Designing a nanobody against a bacterial HigA family addiction module antidote protein

The HigA target: MELRERKPIHPGEVLSEDVLAELNMSGRQLADVLKVSPNRISEILRGRRAITADTALRLSRWLGTSPDFWLNLQQMYDLEVARMRAEETIEREVIPRVEAA

The starting nanobody, numbered sequentially rather than by an antibody scheme: QVQLVESGGALVQPGGSLRLSCAASGFILDTLTSRWYRQAPGKEREWVAGIILGGNYRKYEDSVKGRFTISRDDARNTVYLQMNSLKPEDTAVYYCAKRALSGPIRLETYWGQGTQVTVSS

Here is the predicted structure of the unmutated complex.
Amino acid sequence: MELRERKPIHPGEVLSEDVLAELNMSGRQLADVLKVSPNRISEILRGRRAITADTALRLSRWLGTSPDFWLNLQQMYDLEVARMRAEETIEREVIPRVEAA
Amino acid sequence: QVQLVESGGALVQPGGSLRLSCAASGFILDTLTSRWYRQAPGKEREWVAGIILGGNYRKYEDSVKGRFTISRDDARNTVYLQMNSLKPEDTAVYYCAKRALSGPIRLETYWGQGTQVTVSS
């Protein structure tokens, strides 16, 4: 029920709320500007597709951001999702390397 | 800890110029959208200008178009408002606001404390 309340911030949410909403643009208009398929943009905005290096380069060219901005958002999302899904298992299965005193 | 600090407000004569600064610190990632607002005595806070992302898109309230310019310096994490041809009607406390990621699940708007601009003879 409350899964969305605690979900990591997908880069698509930033793109939707902090770019498209500010510019009064639709996802289709964004796809036209970036010269990519509307499906790619739709899936990114819905949080179902990652921002790849290609998409980051197109966004950075259009908006004047660095490509790293978008890729760092994606990396933060991916890491947090992985923590929520597997951190307990990883901690149980992988023993930290520790040197004896 | 996320912090925004405005500076540059002063008393100036009509027709004069001021440059306001908004210095940001403590963000996990660079801020996306930065905006300036102002609040005159007895009035509601009103939006003045905005800069979206890398600065290729800027928006202004009608009464300041052509007189005010918003800009950013990413190396210093600072957003500026250059105000030219100032009028008594521009007298207000000016606030900067930034939307920023403060954690992997928290995307919020942050506000500075404000800087006073007074335009009078």

Every structure and every effect on binding described here is computed, not measured.

Q: The first step combines p.Leu32Trp in the nanobody's CDR1 with p.Leu53Ala, p.Tyr57Ile and p.Lys59Tyr in CDR2. What happens?

A: Predicted affinity is lower, so the starting design stays. There, Leu32 touches the target's Val14, Asp18 and Phe69, and Leu53 its Val19, Phe69 and Trp70. Resizing both leucines may spoil that fit, but the variant cannot be placed reliably enough to tell.

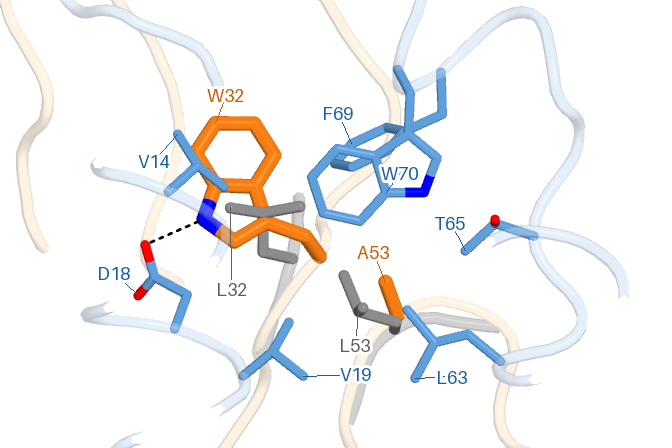
The swaps p.Leu32Trp and p.Leu53Ala near the target's Val14, Phe69 and Trp70, with old side chains gray, new ones orange and target residues blue. Throughout, dashed lines are the polar contacts of just the one model drawn; the text goes by what most predictions agree on, which may be fewer bonds.

Q: What about p.Thr33Ile, p.Ile52Leu, p.Asn56Arg and p.Pro104Ser, spread over all three CDRs?

A: Computed binding is about the same, and none is kept. Ile33 trades a hydrogen bond for packing against the target's Asp18 and Glu22, and Arg56 reaches its Arg61 backbone. However, Leu52 leaves target Leu23, and Ser104 makes no lasting contact. Gains and losses may cancel.

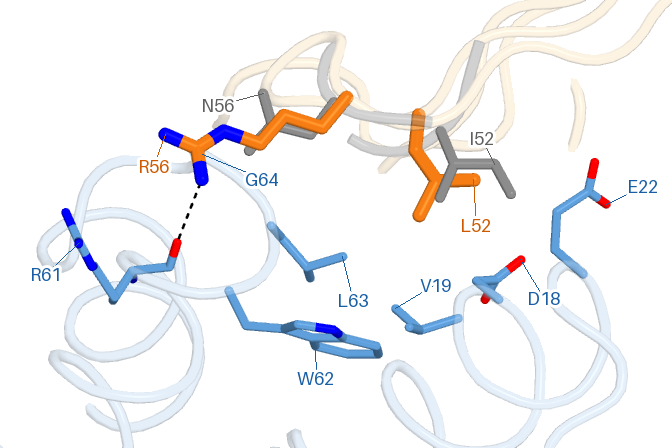
The swaps p.Asn56Arg and p.Ile52Leu beside the target's Glu22, Arg61 and Leu63.

Q: Suppose p.Asn56Arg comes with p.Leu32Ile, p.Leu53Ile and, in CDR3, p.Leu107Tyr?

A: This set is expected to enhance affinity and becomes the best design so far. Leu107 touched only the target's Ile9; tyrosine also reaches its Glu13 and Val14 and hydrogen-bonds to its Asp18. Arg56 bonds to the target backbone at Arg61 and Trp62, while both isoleucines retain contact with target Phe69. No single swap can take the credit.

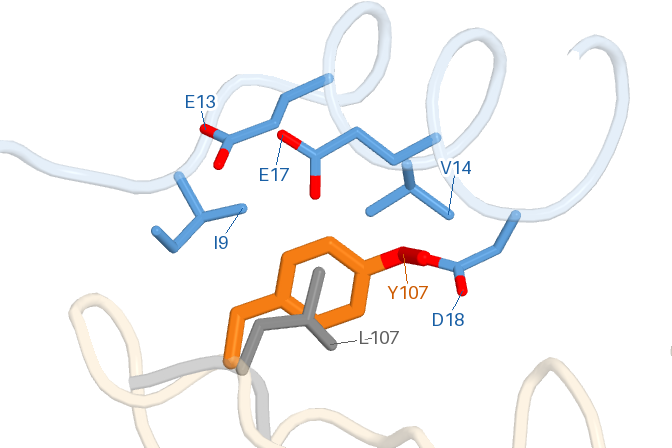
The swap p.Leu107Tyr among the target's Ile9, Glu13, Val14 and Asp18.

Q: From this design, where do p.Arg56Gly in CDR2 and p.Arg99Met in CDR3 lead?

A: Computed binding goes down sharply, and both arginines stay. No trustworthy pose emerges, but glycine has no side chain to reach the target backbone, and neutral methionine cannot replace Arg99's salt bridges to the target's Glu17 and Asp18. Either loss could matter.

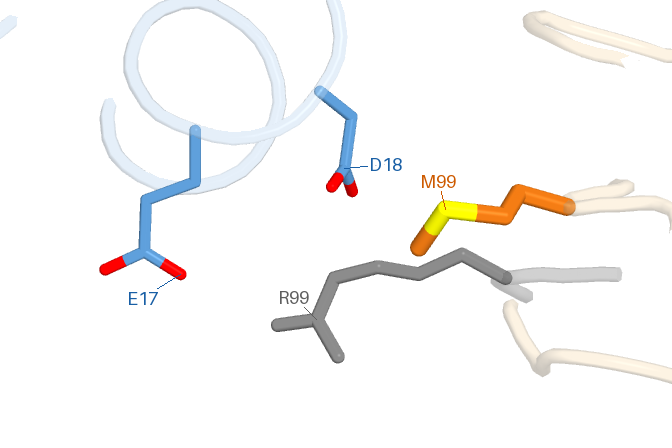
The swap p.Arg99Met opposite the target's Glu17 and Asp18.

Q: How does p.Leu101Phe in CDR3 fare alone?

A: Predicted affinity is higher, and the swap is carried forward. The ring keeps leucine's contacts with the target's Ile9, Leu73 and Met76 and adds its Val14. Filling this hydrophobic patch apparently outweighs small losses nearby, including Pro104's backbone hydrogen bond to target Ile9.

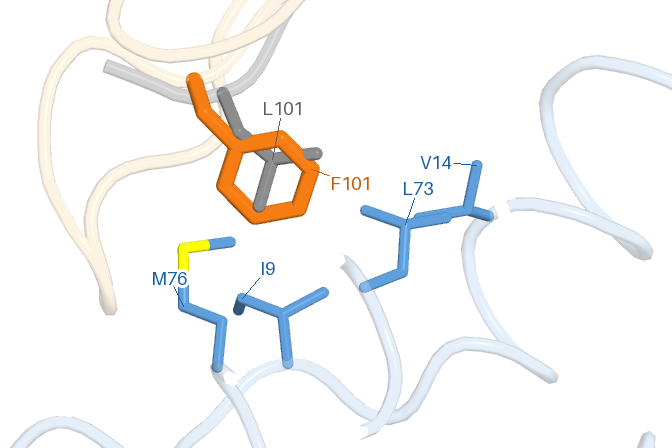
The swap p.Leu101Phe amid the target's Ile9, Val14, Leu73 and Met76.

Q: Further along CDR3, what does p.Pro104Arg do?

A: It is predicted to be damaging, so proline remains. Proline rests against the target's Met76 and Glu80. Arginine keeps the former contact and forms a salt bridge with the latter, but also approaches target Arg83. Repulsion there, or the loss of proline's rigidity, may cost more than the bridge returns.

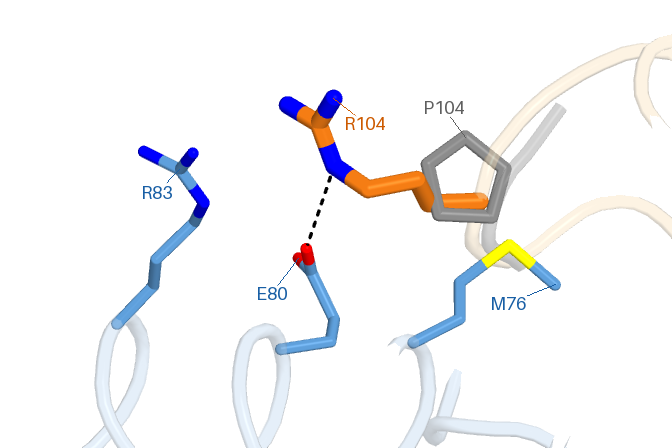
The swap p.Pro104Arg near the target's Met76, Glu80 and Arg83.

Q: What follows from p.Thr33Met in CDR1 with p.Phe101Leu, p.Pro104Thr and p.Tyr107Met in CDR3?

A: Computed binding goes down, and the set is dropped. Leu101 touches only target Leu73, Met107 only target Val14, and Thr104 nothing consistently. Without the rings and tyrosine's hydrogen bond, CDR3 seems to grip less well, though the individual effects cannot be separated.

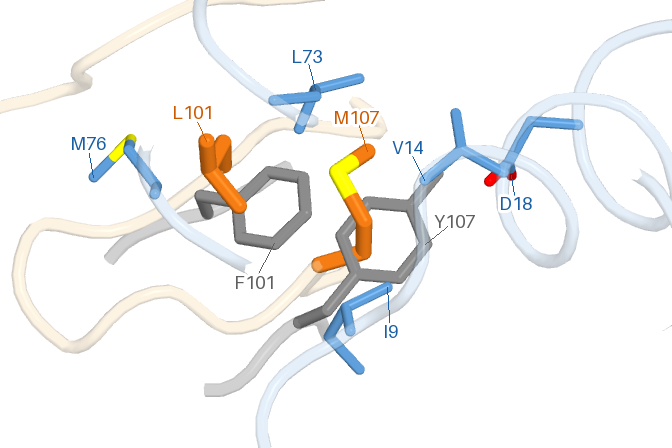
The swaps p.Tyr107Met and p.Phe101Leu with the target's Ile9, Val14, Asp18 and Leu73.

Q: And if a step joins p.Leu29Val, p.Ile52Gln, p.Arg56Tyr and p.Phe101Tyr across the three loops?

A: Predicted affinity is much lower, and all are discarded. The shorter Val29 loses target Leu73. Polar Gln52 exchanges packing against the target's Val19, Glu22 and Leu23 for a backbone hydrogen bond, and Tyr56 lacks arginine's hydrogen bonds. Tyr101 keeps the same partners, so its contacts explain little.

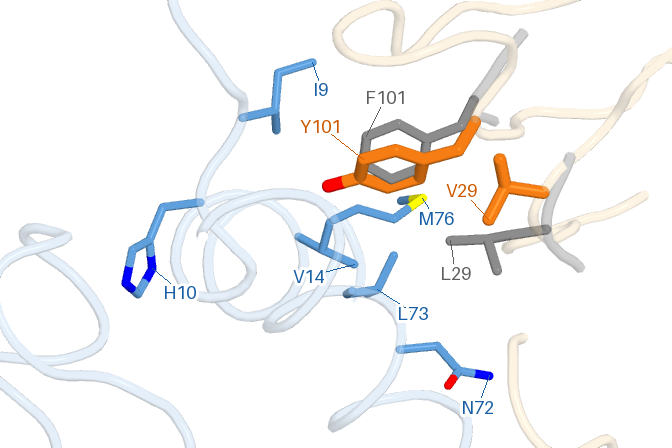
The swaps p.Phe101Tyr and p.Leu29Val by the target's Ile9, Val14, Leu73 and Met76.

Q: Consider p.Leu29Gln and p.Arg35Ala in CDR1 with p.Gly55Asn and p.Arg56Asn in CDR2. Which way does it go?

A: The combination is expected to reduce affinity and is set aside. Gln29 only grazes target Met76, Ala35 cannot form the salt bridge to target Glu22, and Asn56 finds no stable partner. Asn55 merely brushes the target's Leu63 and Gly64, probably too little to compensate.

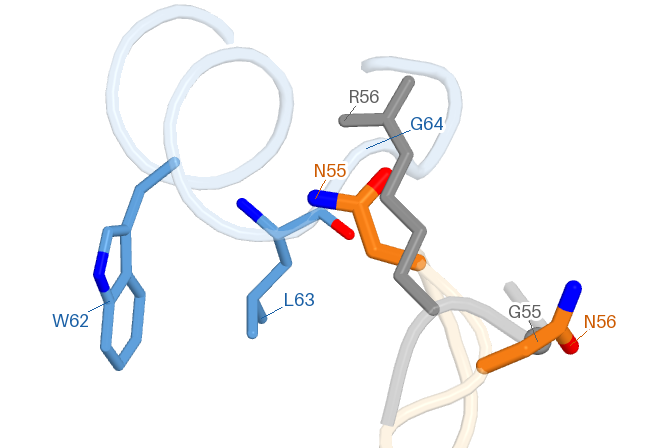
The swaps p.Arg56Asn and p.Gly55Asn near the target's Trp62, Leu63 and Gly64, with the old binder overlaid on the new pose.

Q: What is the effect of p.Gly54Phe in CDR2?

A: Computed binding goes down, so glycine stays. Where glycine hardly met the target, the ring lies against its Thr65 and Phe69. But the binder's Ile53 loses those same partners, suggesting that the ring displaces a neighbour already doing the job.

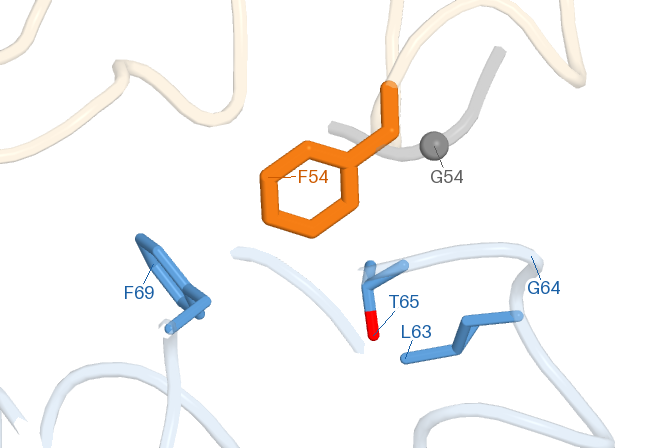
The swap p.Gly54Phe beside the target's Leu63, Gly64, Thr65 and Phe69.

Q: How do p.Leu29Phe and p.Thr33Ile, both in CDR1, work out?

A: The pair is predicted to be advantageous and joins the best design so far. Phe29 keeps the target's Leu73 and Met76 and adds its Asn72, while Ile33 extends from target Asp18 to Glu22. Broader nonpolar packing is a plausible reason, though either swap could be responsible.

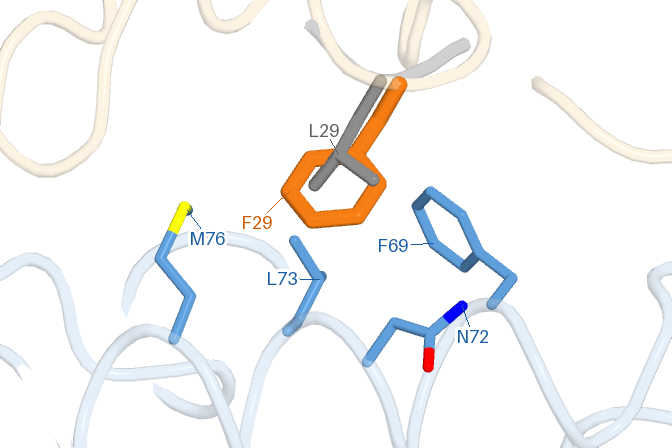
The swap p.Leu29Phe with the target's Phe69, Asn72, Leu73 and Met76.

Q: Back in CDR3, what comes of p.Tyr107Trp?

A: Predicted affinity is lower, and tyrosine is retained. Tryptophan spreads onto the target's Glu13 and Glu17 but loses the hydrogen bond to its Asp18. A well-placed hydroxyl may be worth more here than extra surface.

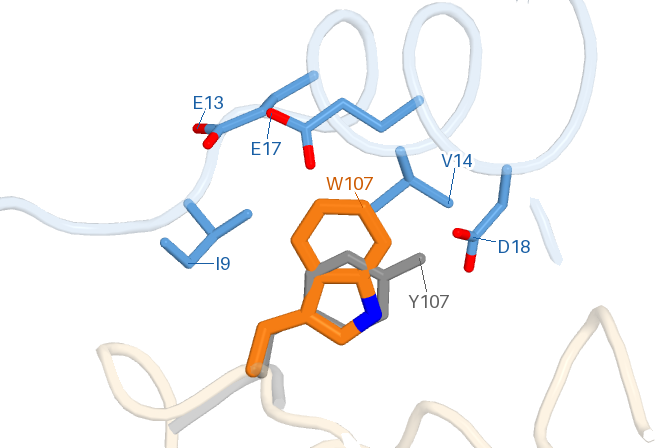
The swap p.Tyr107Trp near the target's Glu13, Glu17 and Asp18.

Q: In the same loop, what about p.Ile105Gly?

A: It is predicted to be tolerated, with no clear gain, so isoleucine stays. Ile105 leans on the target's Arg6 and Glu80, whereas glycine only skims the surface. A new salt bridge from binder Glu108 to target Arg6 may make up the difference.

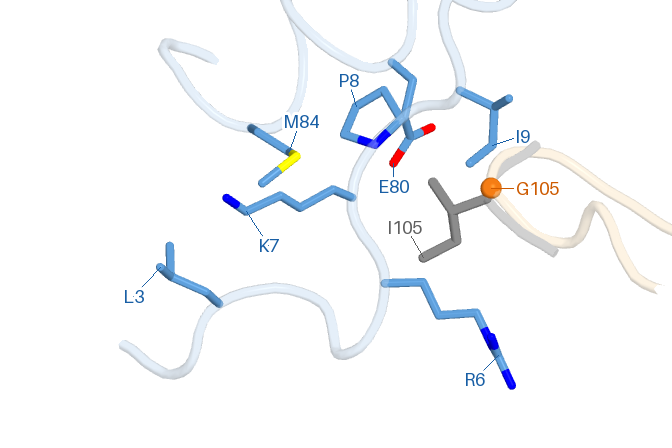
The swap p.Ile105Gly by the target's Arg6, Lys7, Ile9 and Glu80.

Q: What happens when CDR3 takes both p.Phe101Met and p.Tyr107Phe?

A: Computed binding goes down steeply, and neither is kept. Met101 loses the target's Val14 and Leu73, and Phe107, lacking the hydroxyl, loses its hold on target Asp18. Both the thinner packing and the missing hydrogen bond may contribute.

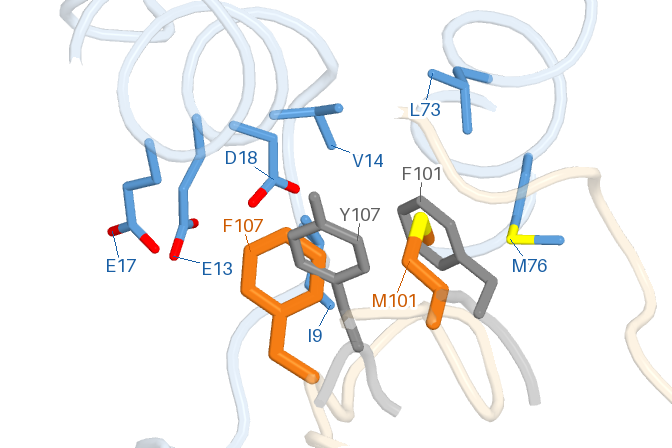
The swaps p.Tyr107Phe and p.Phe101Met among the target's Val14, Asp18, Leu73 and Met76.

Q: Turning to CDR2, how do p.Gly54Ser and p.Tyr57Phe fare?

A: They are expected to reduce affinity and are left behind. Ser54 gains a hydrogen bond to the backbone of target Leu63, and Phe57 touches that residue while keeping target Leu23. The binder's Ile28 does lose target Met76, but the contacts offer no clear explanation.

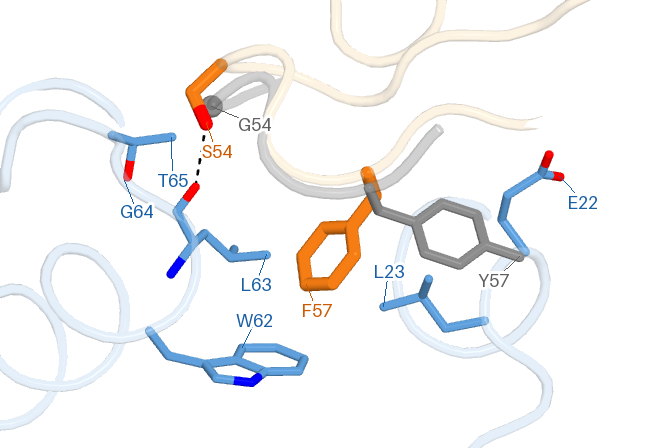
The swaps p.Tyr57Phe and p.Gly54Ser beside the target's Leu23, Leu63 and Gly64.

Q: What does p.Arg56Asn do on its own?

A: Predicted affinity is lower, so arginine remains. Asparagine still hydrogen-bonds to the target backbone, at Trp62 and Leu63, but no longer reaches its Arg61 or Gly64. This step isolates arginine's benefit, which plausibly comes from its longer reach.

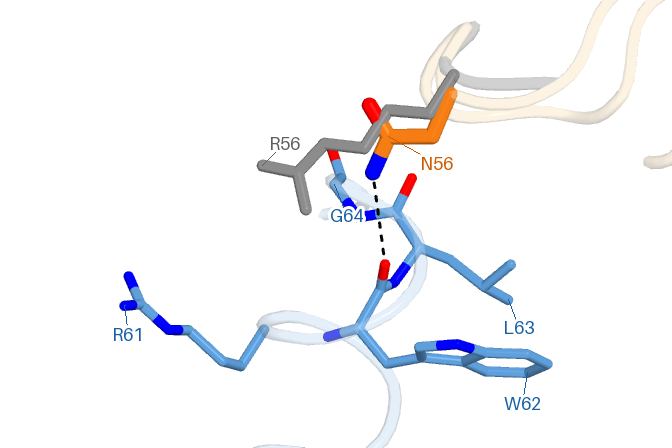
The swap p.Arg56Asn alongside the target's Arg61, Trp62, Leu63 and Gly64.

Q: Suppose p.Arg56Ala in CDR2 is paired with p.Tyr107Lys in CDR3?

A: This is predicted to be severely damaging and is not adopted. Lys107 forms salt bridges with the target's Glu17 and Asp18 but leaves its Val14. Ala56 contacts only target Leu63, and Phe29 slips off the target's Asn72 and Leu73. The new charge pairing apparently cannot repay these losses.

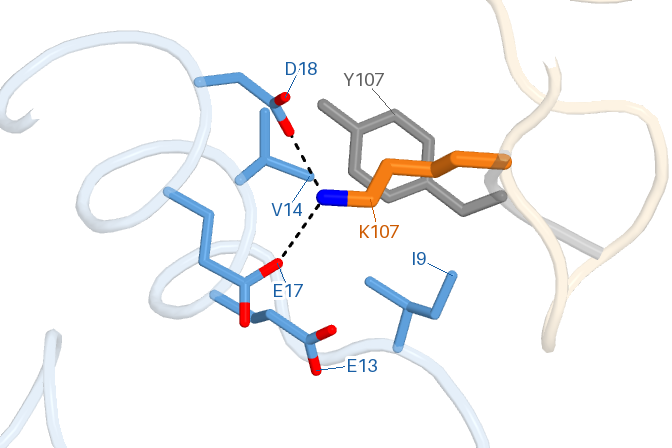
The swap p.Tyr107Lys near the target's Ile9, Val14, Glu17 and Asp18.

Q: Where does p.Phe101Trp in CDR3 take the design?

A: Predicted affinity is far lower, and phenylalanine stays. Tryptophan retains the target's Val14, Leu73 and Met76 but loses its Ile9, and contacts shift in both other loops. The larger ring is probably too bulky to seat without disturbing the interface.

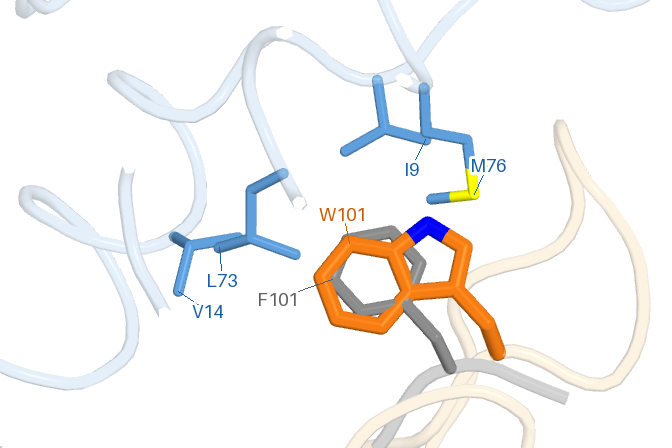
The swap p.Phe101Trp amid the target's Ile9, Val14, Leu73 and Met76.

Q: What if p.Arg56Asn and p.Phe101Leu restore the starting residues at both positions?

A: Computed binding goes down a long way, and the step is rejected. Asn56 bonds only to the backbone of target Leu63, and Leu101 misses the target's Val14 and Met76. Pro104 regains its backbone bond to target Ile9, seemingly to little avail. The result agrees with the single swaps at these positions.

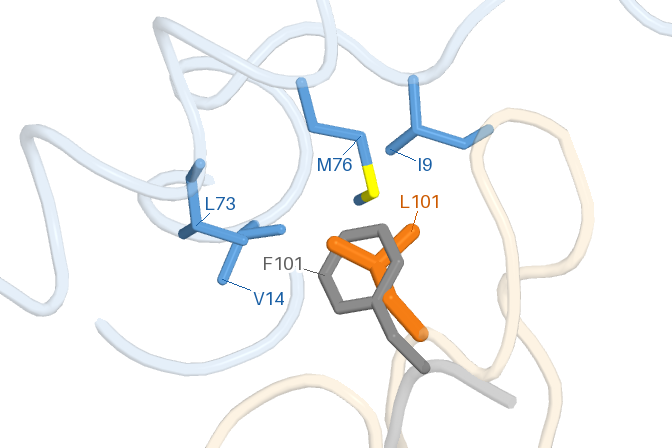
The swap p.Phe101Leu with the target's Ile9, Val14, Leu73 and Met76.

The best design overall carries p.Leu29Phe, p.Leu32Ile, p.Thr33Ile, p.Leu53Ile, p.Asn56Arg, p.Leu101Phe and p.Leu107Tyr. Its predicted affinity is far higher than the starting nanobody's, and its interface is modelled with moderate confidence.

Its sequence: QVQLVESGGALVQPGGSLRLSCAASGFIFDTIISRWYRQAPGKEREWVAGIIIGGRYRKYEDSVKGRFTISRDDARNTVYLQMNSLKPEDTAVYYCAKRAFSGPIRYETYWGQGTQVTVSS

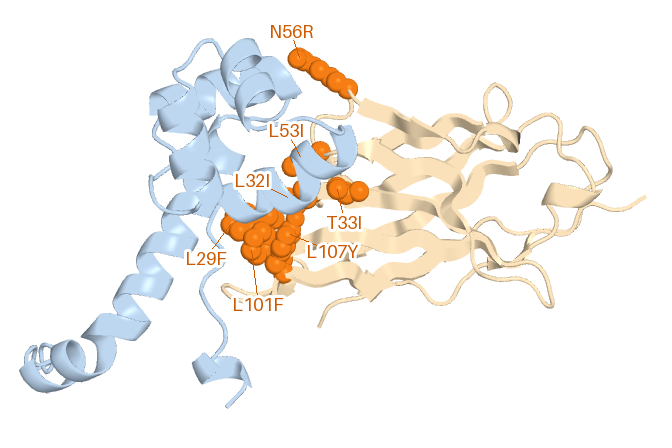
The whole final complex, with the target pale blue, the binder pale orange and the side chains that differ from the start as orange spheres.

So what does this target want from a binder? The predictions favor close-fitting cover for its hydrophobic Ile9, Val14, Leu73 and Met76, with phenylalanine at binder position 101 preferred to both leucine and tryptophan. They favor tyrosine at 107, which combines ring packing with a hydrogen bond to target Asp18, and arginine at 56, which reaches the target backbone at Arg61 and Trp62.

Less certainly, because these positions changed only in groups, they favor phenylalanine at binder position 29, isoleucines at 32, 33, 52 and 53, and arginines at 35 and 99 facing the target's Glu22 and Asp18. They weigh against tryptophan at 101 or 107, a bulky ring in place of the binder's Gly54, and arginine in place of its Pro104, near target Arg83. In these models, extra surface or a new salt bridge is no guarantee of a gain, especially when it unsettles contacts already in place.